Mutations in a minibinder designed against a bacterial helix-turn-helix transcriptional regulator

The starting design is a 67-residue minibinder with a helix and four strands, modelled against a bacterial helix-turn-helix transcriptional regulator.

Target sequence: MNTPTKHQIIQKDGKPLFVLVPYDEYVRSAKRSTSKTCLPHAVVEKAAVEGKSMVRAWREYKKMSQADIAGRLGITQAAYSQLEKSQDRMRGTTLRRIAAALGITEAQLEMEP

Starting binder sequence: SLPPRSVRVFVDPETRGLYLVIRADGEITDDVIEQLAAAYREQFLNVEVRRRGNRYLILAYDRPDDQ

Predicted complex (target, then binder):
């Protein structure tokens, strides 16, 4: 009985901006939510609180060295180190290769809306 | 149409966590975010709000994170 069963609407000036769905309903949703992105709390903490790039956050979470990832990408550790520092400049093909090397999806590397 | 008002939603079943990244704009301002956070405090034991650059981050979860 501690979980709300109603949707809530957040409005500004009469315009609905957000519709809140109870958490358990959201997680159980089978449709577009089958593509919903899971992020471990530790990854969120590293990225959102500690300010690490998403790529670095995931690599550390997976307990992988920069050399491990560089090896999977077929590049030097030095080249990888520069990529990891410059996440804002990463493009789709680079992100896709890194996601594959980490064993995750591209969606799990994209925090931007 | 809704896409320009983008929100990324992430989940973590281990913490019963829901994490939102929301782009700040003229309609999504501090007061809207505080209303959203207050609503989430009815569903979750912990709700943290952070602003980083042009983004709001809402971390809503029941269990503390662990390593």
């Amino acid at each position: 009985m501690n979980t709300p069963t109603k949707h809530q609407i957040i409005q500004k000036d009469g315009k609905p901006l957000f519709v809140l769905v109870p958490y358990d309903e959201y997680v159980r949703s089978a449709k577009r939510s089958t593509s919903k992105t899971c992020l471990p709390h530790a990854v969120v903490e590293k990225a959102a609180v500690e300010g690490k790039s998403m790529v670095r956050a995931w690599r550390e979470y997976k307990k992988m060295s920069q050399a491990d990832i560089a090896g999977r990408l077929g590049i030097t550790q030095a080249a990888y180190s520069q990529l990891e520092k410059s996440q804002d400049r990463m493009r789709g093909t680079t992100l896709r290769r890194i996601a594959a090397a980490l064993g995750i999806t591209e969606a799990q590397l994209e925090m931007e809306p | 149409s809704l896409p320009p008002r983008s929100v990324r939603v992430f989940v973590d079943p281990e913490t019963r966590g829901l994490y939102l990244v929301i782009r700040a704009d003229g309609e999504i301002t501090d007061d809207v975010i505080e209303q959203l956070a207050a609503a989430y405090r009815e569903q979750f034991l912990n709700v943290e709000v952070r602003r980083r650059g042009n983004r709001y981050l809402i971390l809503a979860y029941d269990r503390p994170d662990d390593q």

The binder's first strand pairs with the target backbone at Thr37 and Leu39, and its helix lies against the target strands bearing Ile10, Phe18 and Leu20. Its other strands reach target His41, Val44 and the C-terminal tail. All structures and effects described here are computed, with no laboratory measurement. Each mutant is made from the running best and compared with it.

1. The Q35F+Y61F variant brings no predicted gain or loss in binding. In the binder's helix, Phe35 only grazes target Ile10, against which glutamine rested. On strand 4, Phe61 lies on target His41 as tyrosine did, suggesting that the hydroxyl is dispensable. The starting design remains the running best.

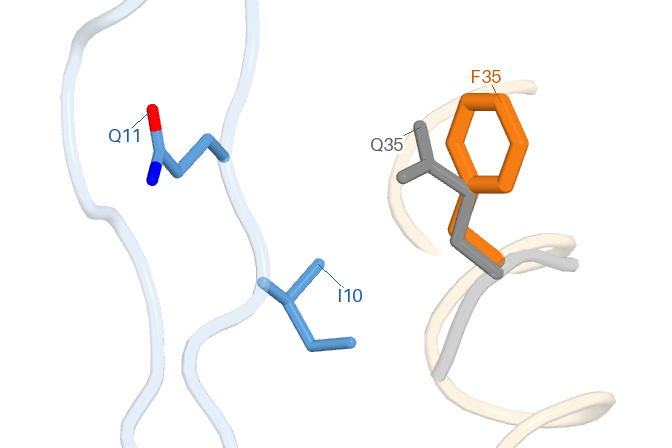
Q35F beside target Ile10 and Gln11, with the old side chain gray, the new one orange and target residues blue. The close-ups each come from a single predicted structure, whose polar contacts are dashed; the description keeps to bonds found in a majority of the models.

2. In silico, Y40F+L59D should lower affinity sharply, and it is not retained. Binder Tyr40 in the helix contacted target Leu20, and Leu59 on strand 4 covered target Val44. The mutant has no reliable placement. A charge against valine is a plausible cause, although the lost tyrosine hydroxyl may also matter.

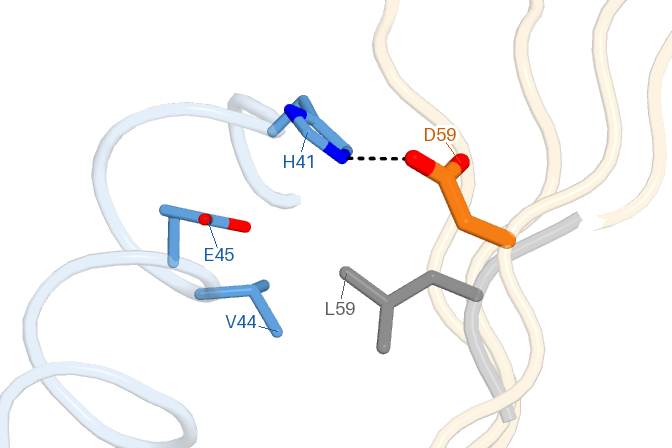
L59D with target His41, Val44 and Glu45.

3. Engineered into the running best, R8K+R16E+Y40F+D65S greatly loosens predicted binding, leaves the complex uncertain and is discarded. Binder Arg8 hydrogen-bonded to the backbone of target Ala107 and Glu110. In the binder's loops, Arg16 formed a salt bridge with target Asp24, which glutamate would be expected to repel, and Asp65 touched target His41. Y40F recurs, but its share cannot be separated.

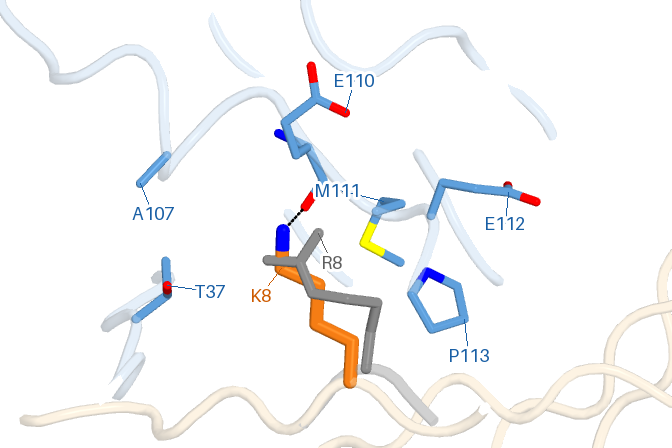
R8K with target Thr37, Ala107 and Glu110 to Pro113.

4. The predicted effect of V32W+Q35I is that binding gets much weaker, so neither helix mutation is kept. Binder Val32 nestled among target Lys12, Leu17 and Phe18, while Gln35 met target Ile10. No dependable pose emerges. Since position 35 accepted phenylalanine earlier, crowding by tryptophan is the more natural suspect.

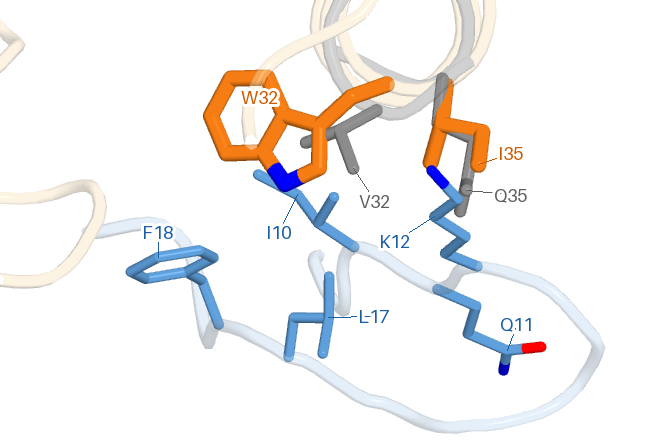
V32W+Q35I with target Ile10, Gln11, Lys12, Leu17 and Phe18.

5. The V11E+Q43H variant is dropped, being predicted to bind far worse, with no credible docking. Binder Val11 supplied the backbone pairing with target Thr37 and Leu39 and rested against target Tyr26, Lys36 and Cys38. Glutamate probably suits this sheltered strand position poorly. Histidine may also forfeit the hydrogen bond from binder Gln43 to the target Tyr23 backbone.

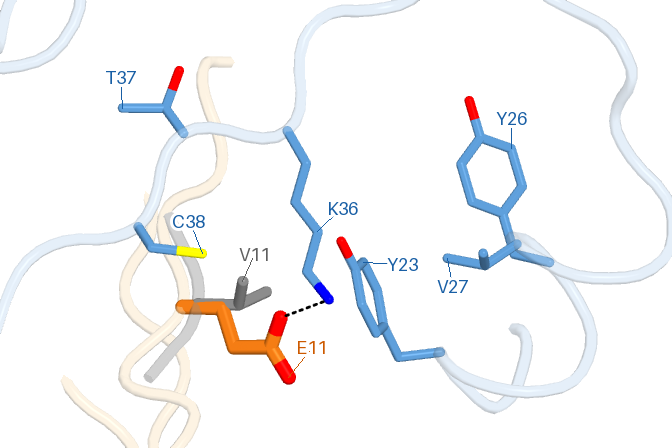
V11E with target Tyr23, Tyr26, Val27 and Lys36 to Cys38.

6. In silico, F10M+L18A+R23E+R50Q should lower affinity severely, and it is set aside without a trustworthy pose. On the binder's strands, Phe10 contacted target Thr37, Leu39 and Met111, and Leu18 met target Tyr23 and Tyr26. Binder Arg23 bonded to the target Pro113 backbone, and Arg50 touched target Val49. Reduced hydrophobic packing and an acid near the target's C-terminus could both contribute.

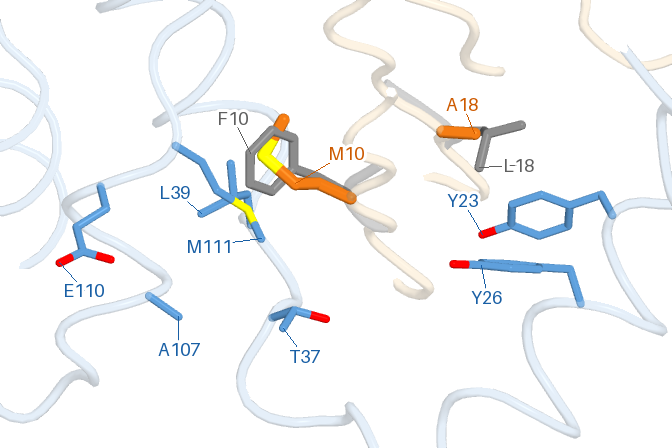
F10M+L18A with target Tyr23, Tyr26, Thr37, Leu39, Ala107, Glu110 and Met111.

7. Introduced into the running best, R8K+E27A loosens modelled binding and is not adopted. Binder Lys8 keeps the backbone hydrogen bond to target Glu110 but loses the one to Ala107, along with contact to Glu112. Lysine presumably cannot span acceptors as arginine's broad guanidinium does. Alanine at loop position 27 also removes a salt bridge to target Lys15, so either change could be responsible.

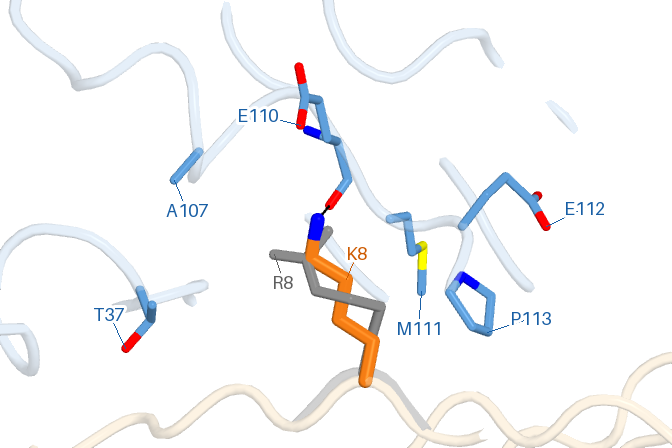
R8K with target Ala107, Thr37 and the Glu110 to Pro113 segment.

8. The expected effect of V9N+E42T is that binding gets neither stronger nor weaker, and the running best stands. Binder Asn9 hydrogen-bonds to target Tyr26 where valine made a nonpolar contact, perhaps an even exchange. In the helix, Thr42 only skims target Asn2, Pro4 and Gln8, much as glutamate skimmed Gln8.

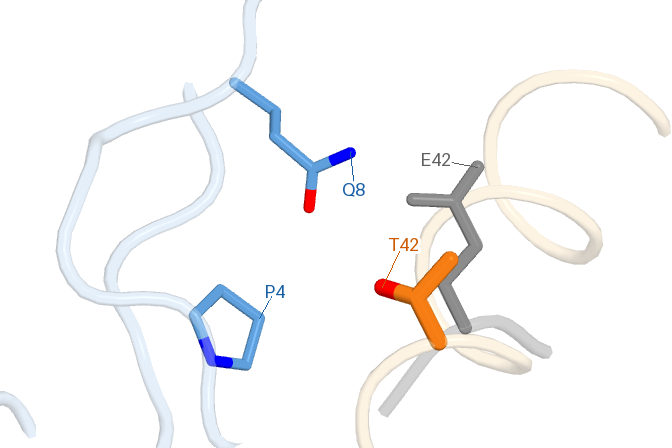
E42T with target Pro4 and Gln8.

9. The R8P+R23W+I28L+L57K variant is predicted to bind far worse and is rejected, its position on the target unresolved. Proline cannot reproduce binder Arg8's hydrogen bonds and may distort strand 1. The mutant also replaces binder Arg23, which bonded to target Pro113, and Ile28, which met target Phe18. Binder Lys57 introduces charge where leucine lay near target Ala48 and Met111.

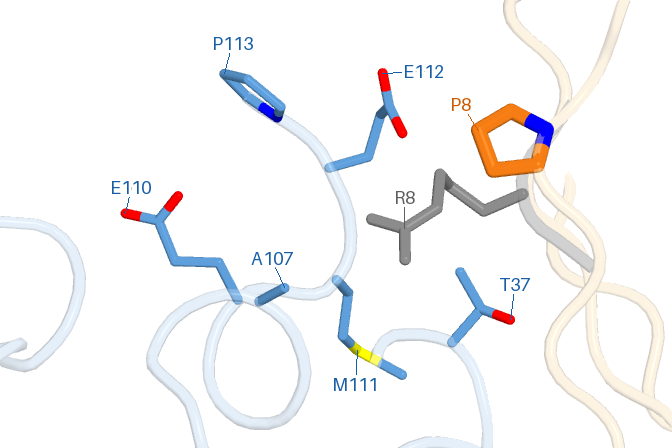
R8P with target Thr37, Ala107 and Glu110 to Pro113.

10. In silico, E42A+R50V should raise affinity, and this mutant becomes the running best. Binder Ala42 has no persistent target contact, whereas glutamate brushed Gln8. On strand 3, Val50 gives up arginine's contact with target Val49 and only grazes Ala48. The contacts do not explain the gain, though alanine generally favors helices and valine strands.

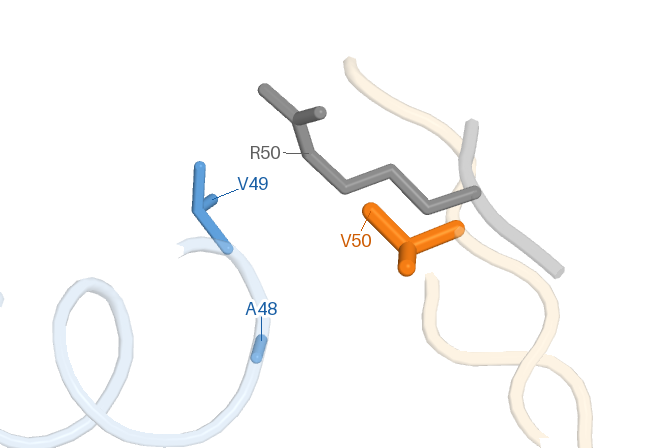
R50V with target Ala48 and Val49.

11. Engineered into the running best, V11S+D12E+I28T+Y40T drastically loosens predicted binding and is abandoned, as no convincing complex forms. Small polar residues replace binder Val11 (against target Tyr26 and Cys38), Ile28 (against Leu17 and Phe18) and Tyr40 (against Leu20), probably stripping away hydrophobic packing. The longer Glu12 may also disrupt aspartate's hydrogen bond to the target His41 backbone.

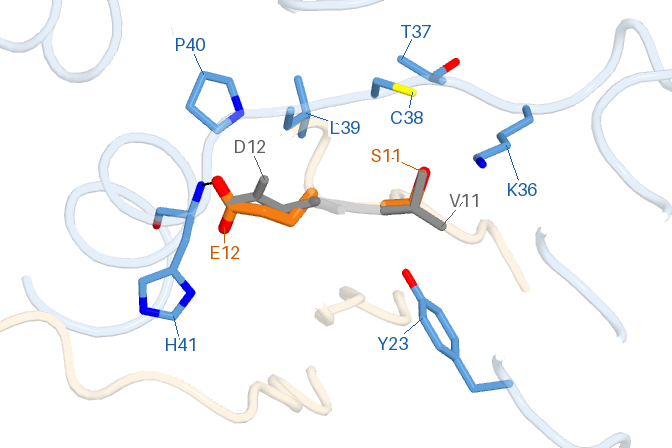
V11S+D12E with target Tyr23 and Lys36 to His41.

12. The predicted effect of Y40L+R55K is that binding gets weaker, and the mutant is not carried forward. Binder Leu40 still meets target Leu20, and Lys55 on strand 4 retains the salt bridge to target Glu112. Elsewhere, binder Thr15 parts from target His41 and Leu18 from target Tyr26, while Pro13 gains target Cys38. A subtle shift in seating may therefore underlie the loss.

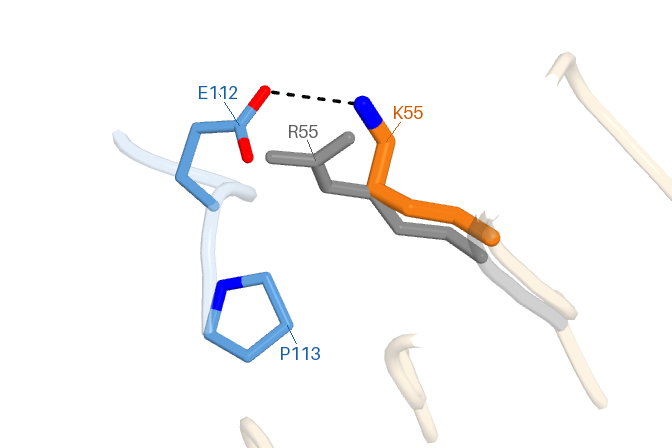
R55K with target Glu112 and Pro113.

13. The S6Q+T15I variant is predicted to bind better and becomes the running best. Both positions lie in binder loops. Gln6 makes less contact with target Pro113 than serine did, while Ile15 stays on target His41, plausibly offering the ring more nonpolar surface than threonine. Binder Arg8 also gains contact with target Met111, although Glu48 now sits near the like-charged target Glu45. Neither mutation is tested alone.

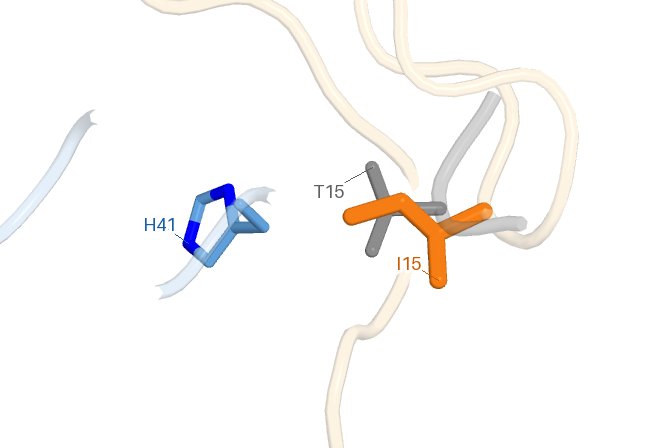
T15I with target His41.

14. In silico, R5Q+Y19Q+E27R+T29Q should lower affinity greatly, so the running best is unchanged. On binder strand 2, Gln19 keeps target Val44 but loses tyrosine's packing and hydrogen bond with His41. Binder Arg27 trades the salt bridge to target Lys15 for a backbone hydrogen bond to Lys12, while Gln29 loses threonine's bond to that lysine. Position 5 had little contact to lose. Binder Arg8 also releases target Ala107 and Met111, so the cost is probably distributed.

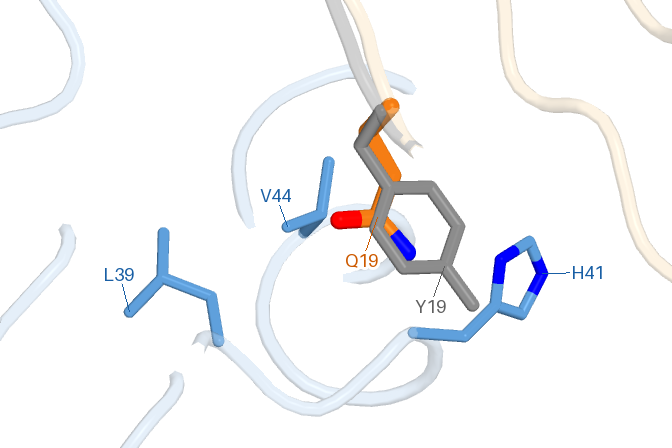
Y19Q with target Leu39, His41 and Val44.

15. Built into the running best, P3L+I22L+A42Q+L57F tightens predicted binding and is carried forward. Binder Leu3 reaches target Phe18, which proline did not, and Leu22 preserves isoleucine's contact with that ring. Binder Gln42 adds a hydrogen bond to target Gln8, and Phe57 extends strand 4's contact from target Ala48 to Met111. Fuller hydrophobic coverage and the new bond are plausible contributors, despite a lost bond between binder Thr29 and target Lys12.

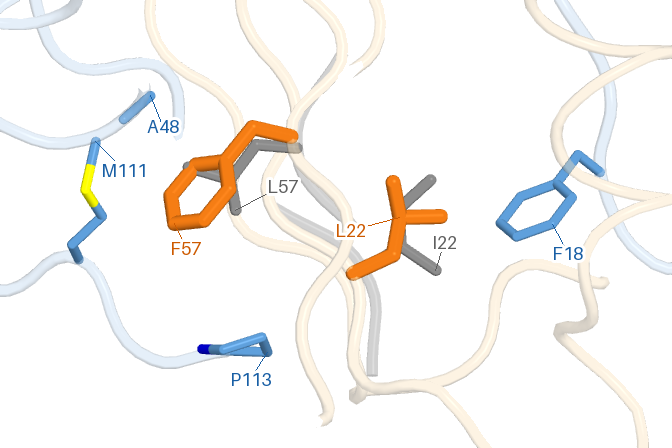
L57F+I22L with target Phe18, Ala48, Met111 and Pro113.

16. The computed effect of L2M+Q6N+Q43M+L59Q is that binding gets far weaker, and the mutant is discarded. Binder Met43 rests on target Pro22 but cannot make glutamine's hydrogen bonds to the backbone of Val21 and Tyr23. Binder Gln59 gains a bond to target His41, yet puts a polar group against Val44. Positions 2 and 6 remain marginal, while binder Leu3, Arg8 and Val11 lose contact with target Phe18, Met111 and Cys38, respectively.

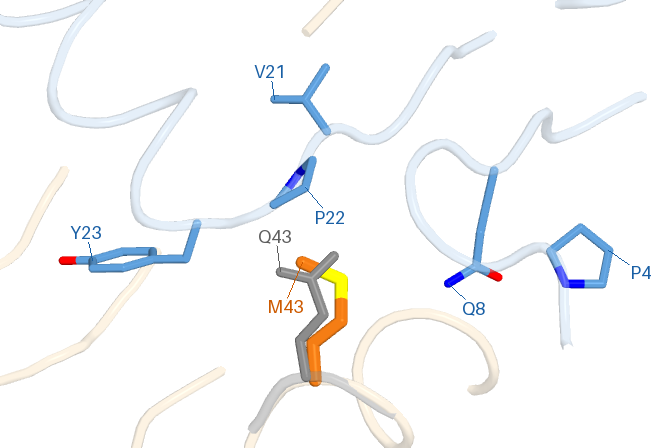
Q43M with target Pro4, Gln8, Val21, Pro22 and Tyr23.

The best design overall is mutant 15, which differs from the start by P3L+S6Q+T15I+I22L+E42Q+R50V+L57F. It has a confidently modelled interface and is predicted to bind far better than the starting design.

Final binder sequence: SLLPRQVRVFVDPEIRGLYLVLRADGEITDDVIEQLAAAYRQQFLNVEVVRRGNRYFILAYDRPDDQ

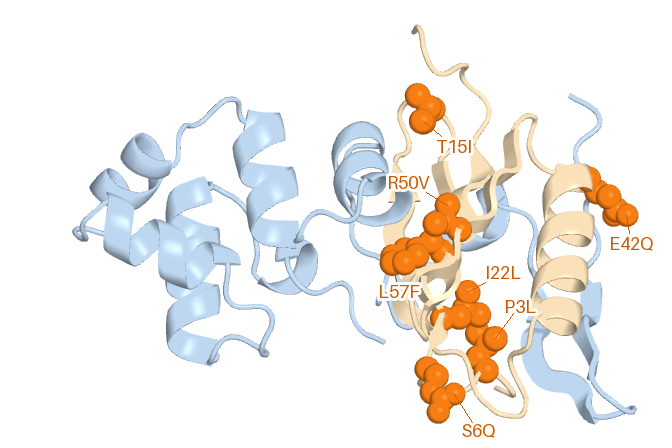
The final complex, with the target pale blue, the binder pale orange and side chains that differ from the start as orange spheres.

Because every mutant combines changes, preferences at single positions are inferences. The predictions favor a binder that pairs its first strand with target Thr37 and Leu39, using hydrophobic Phe10 and Val11. They favor aliphatic side chains around target Phe18, at binder positions 3, 22, 28 and 32, with Leu36 and Tyr40 over target Leu20. Binder Ile15, Tyr19 and Leu59 suit the target's His41 and Val44 surface, and Phe57 suits its Ala48 and Met111.

The favored polar contacts run from binder Arg8, Asp12 and Gln43 to the target backbone, from Gln42 to target Gln8, and from Glu27 and Arg55 to target Lys15 and Glu112. Binder positions 9, 35 and 61 appear more tolerant. The predictions argue against polar or charged residues at binder positions 11 and 59, great bulk at 32, loss of the acid at 27, and replacement of Arg8, Tyr19, Tyr40 or Gln43.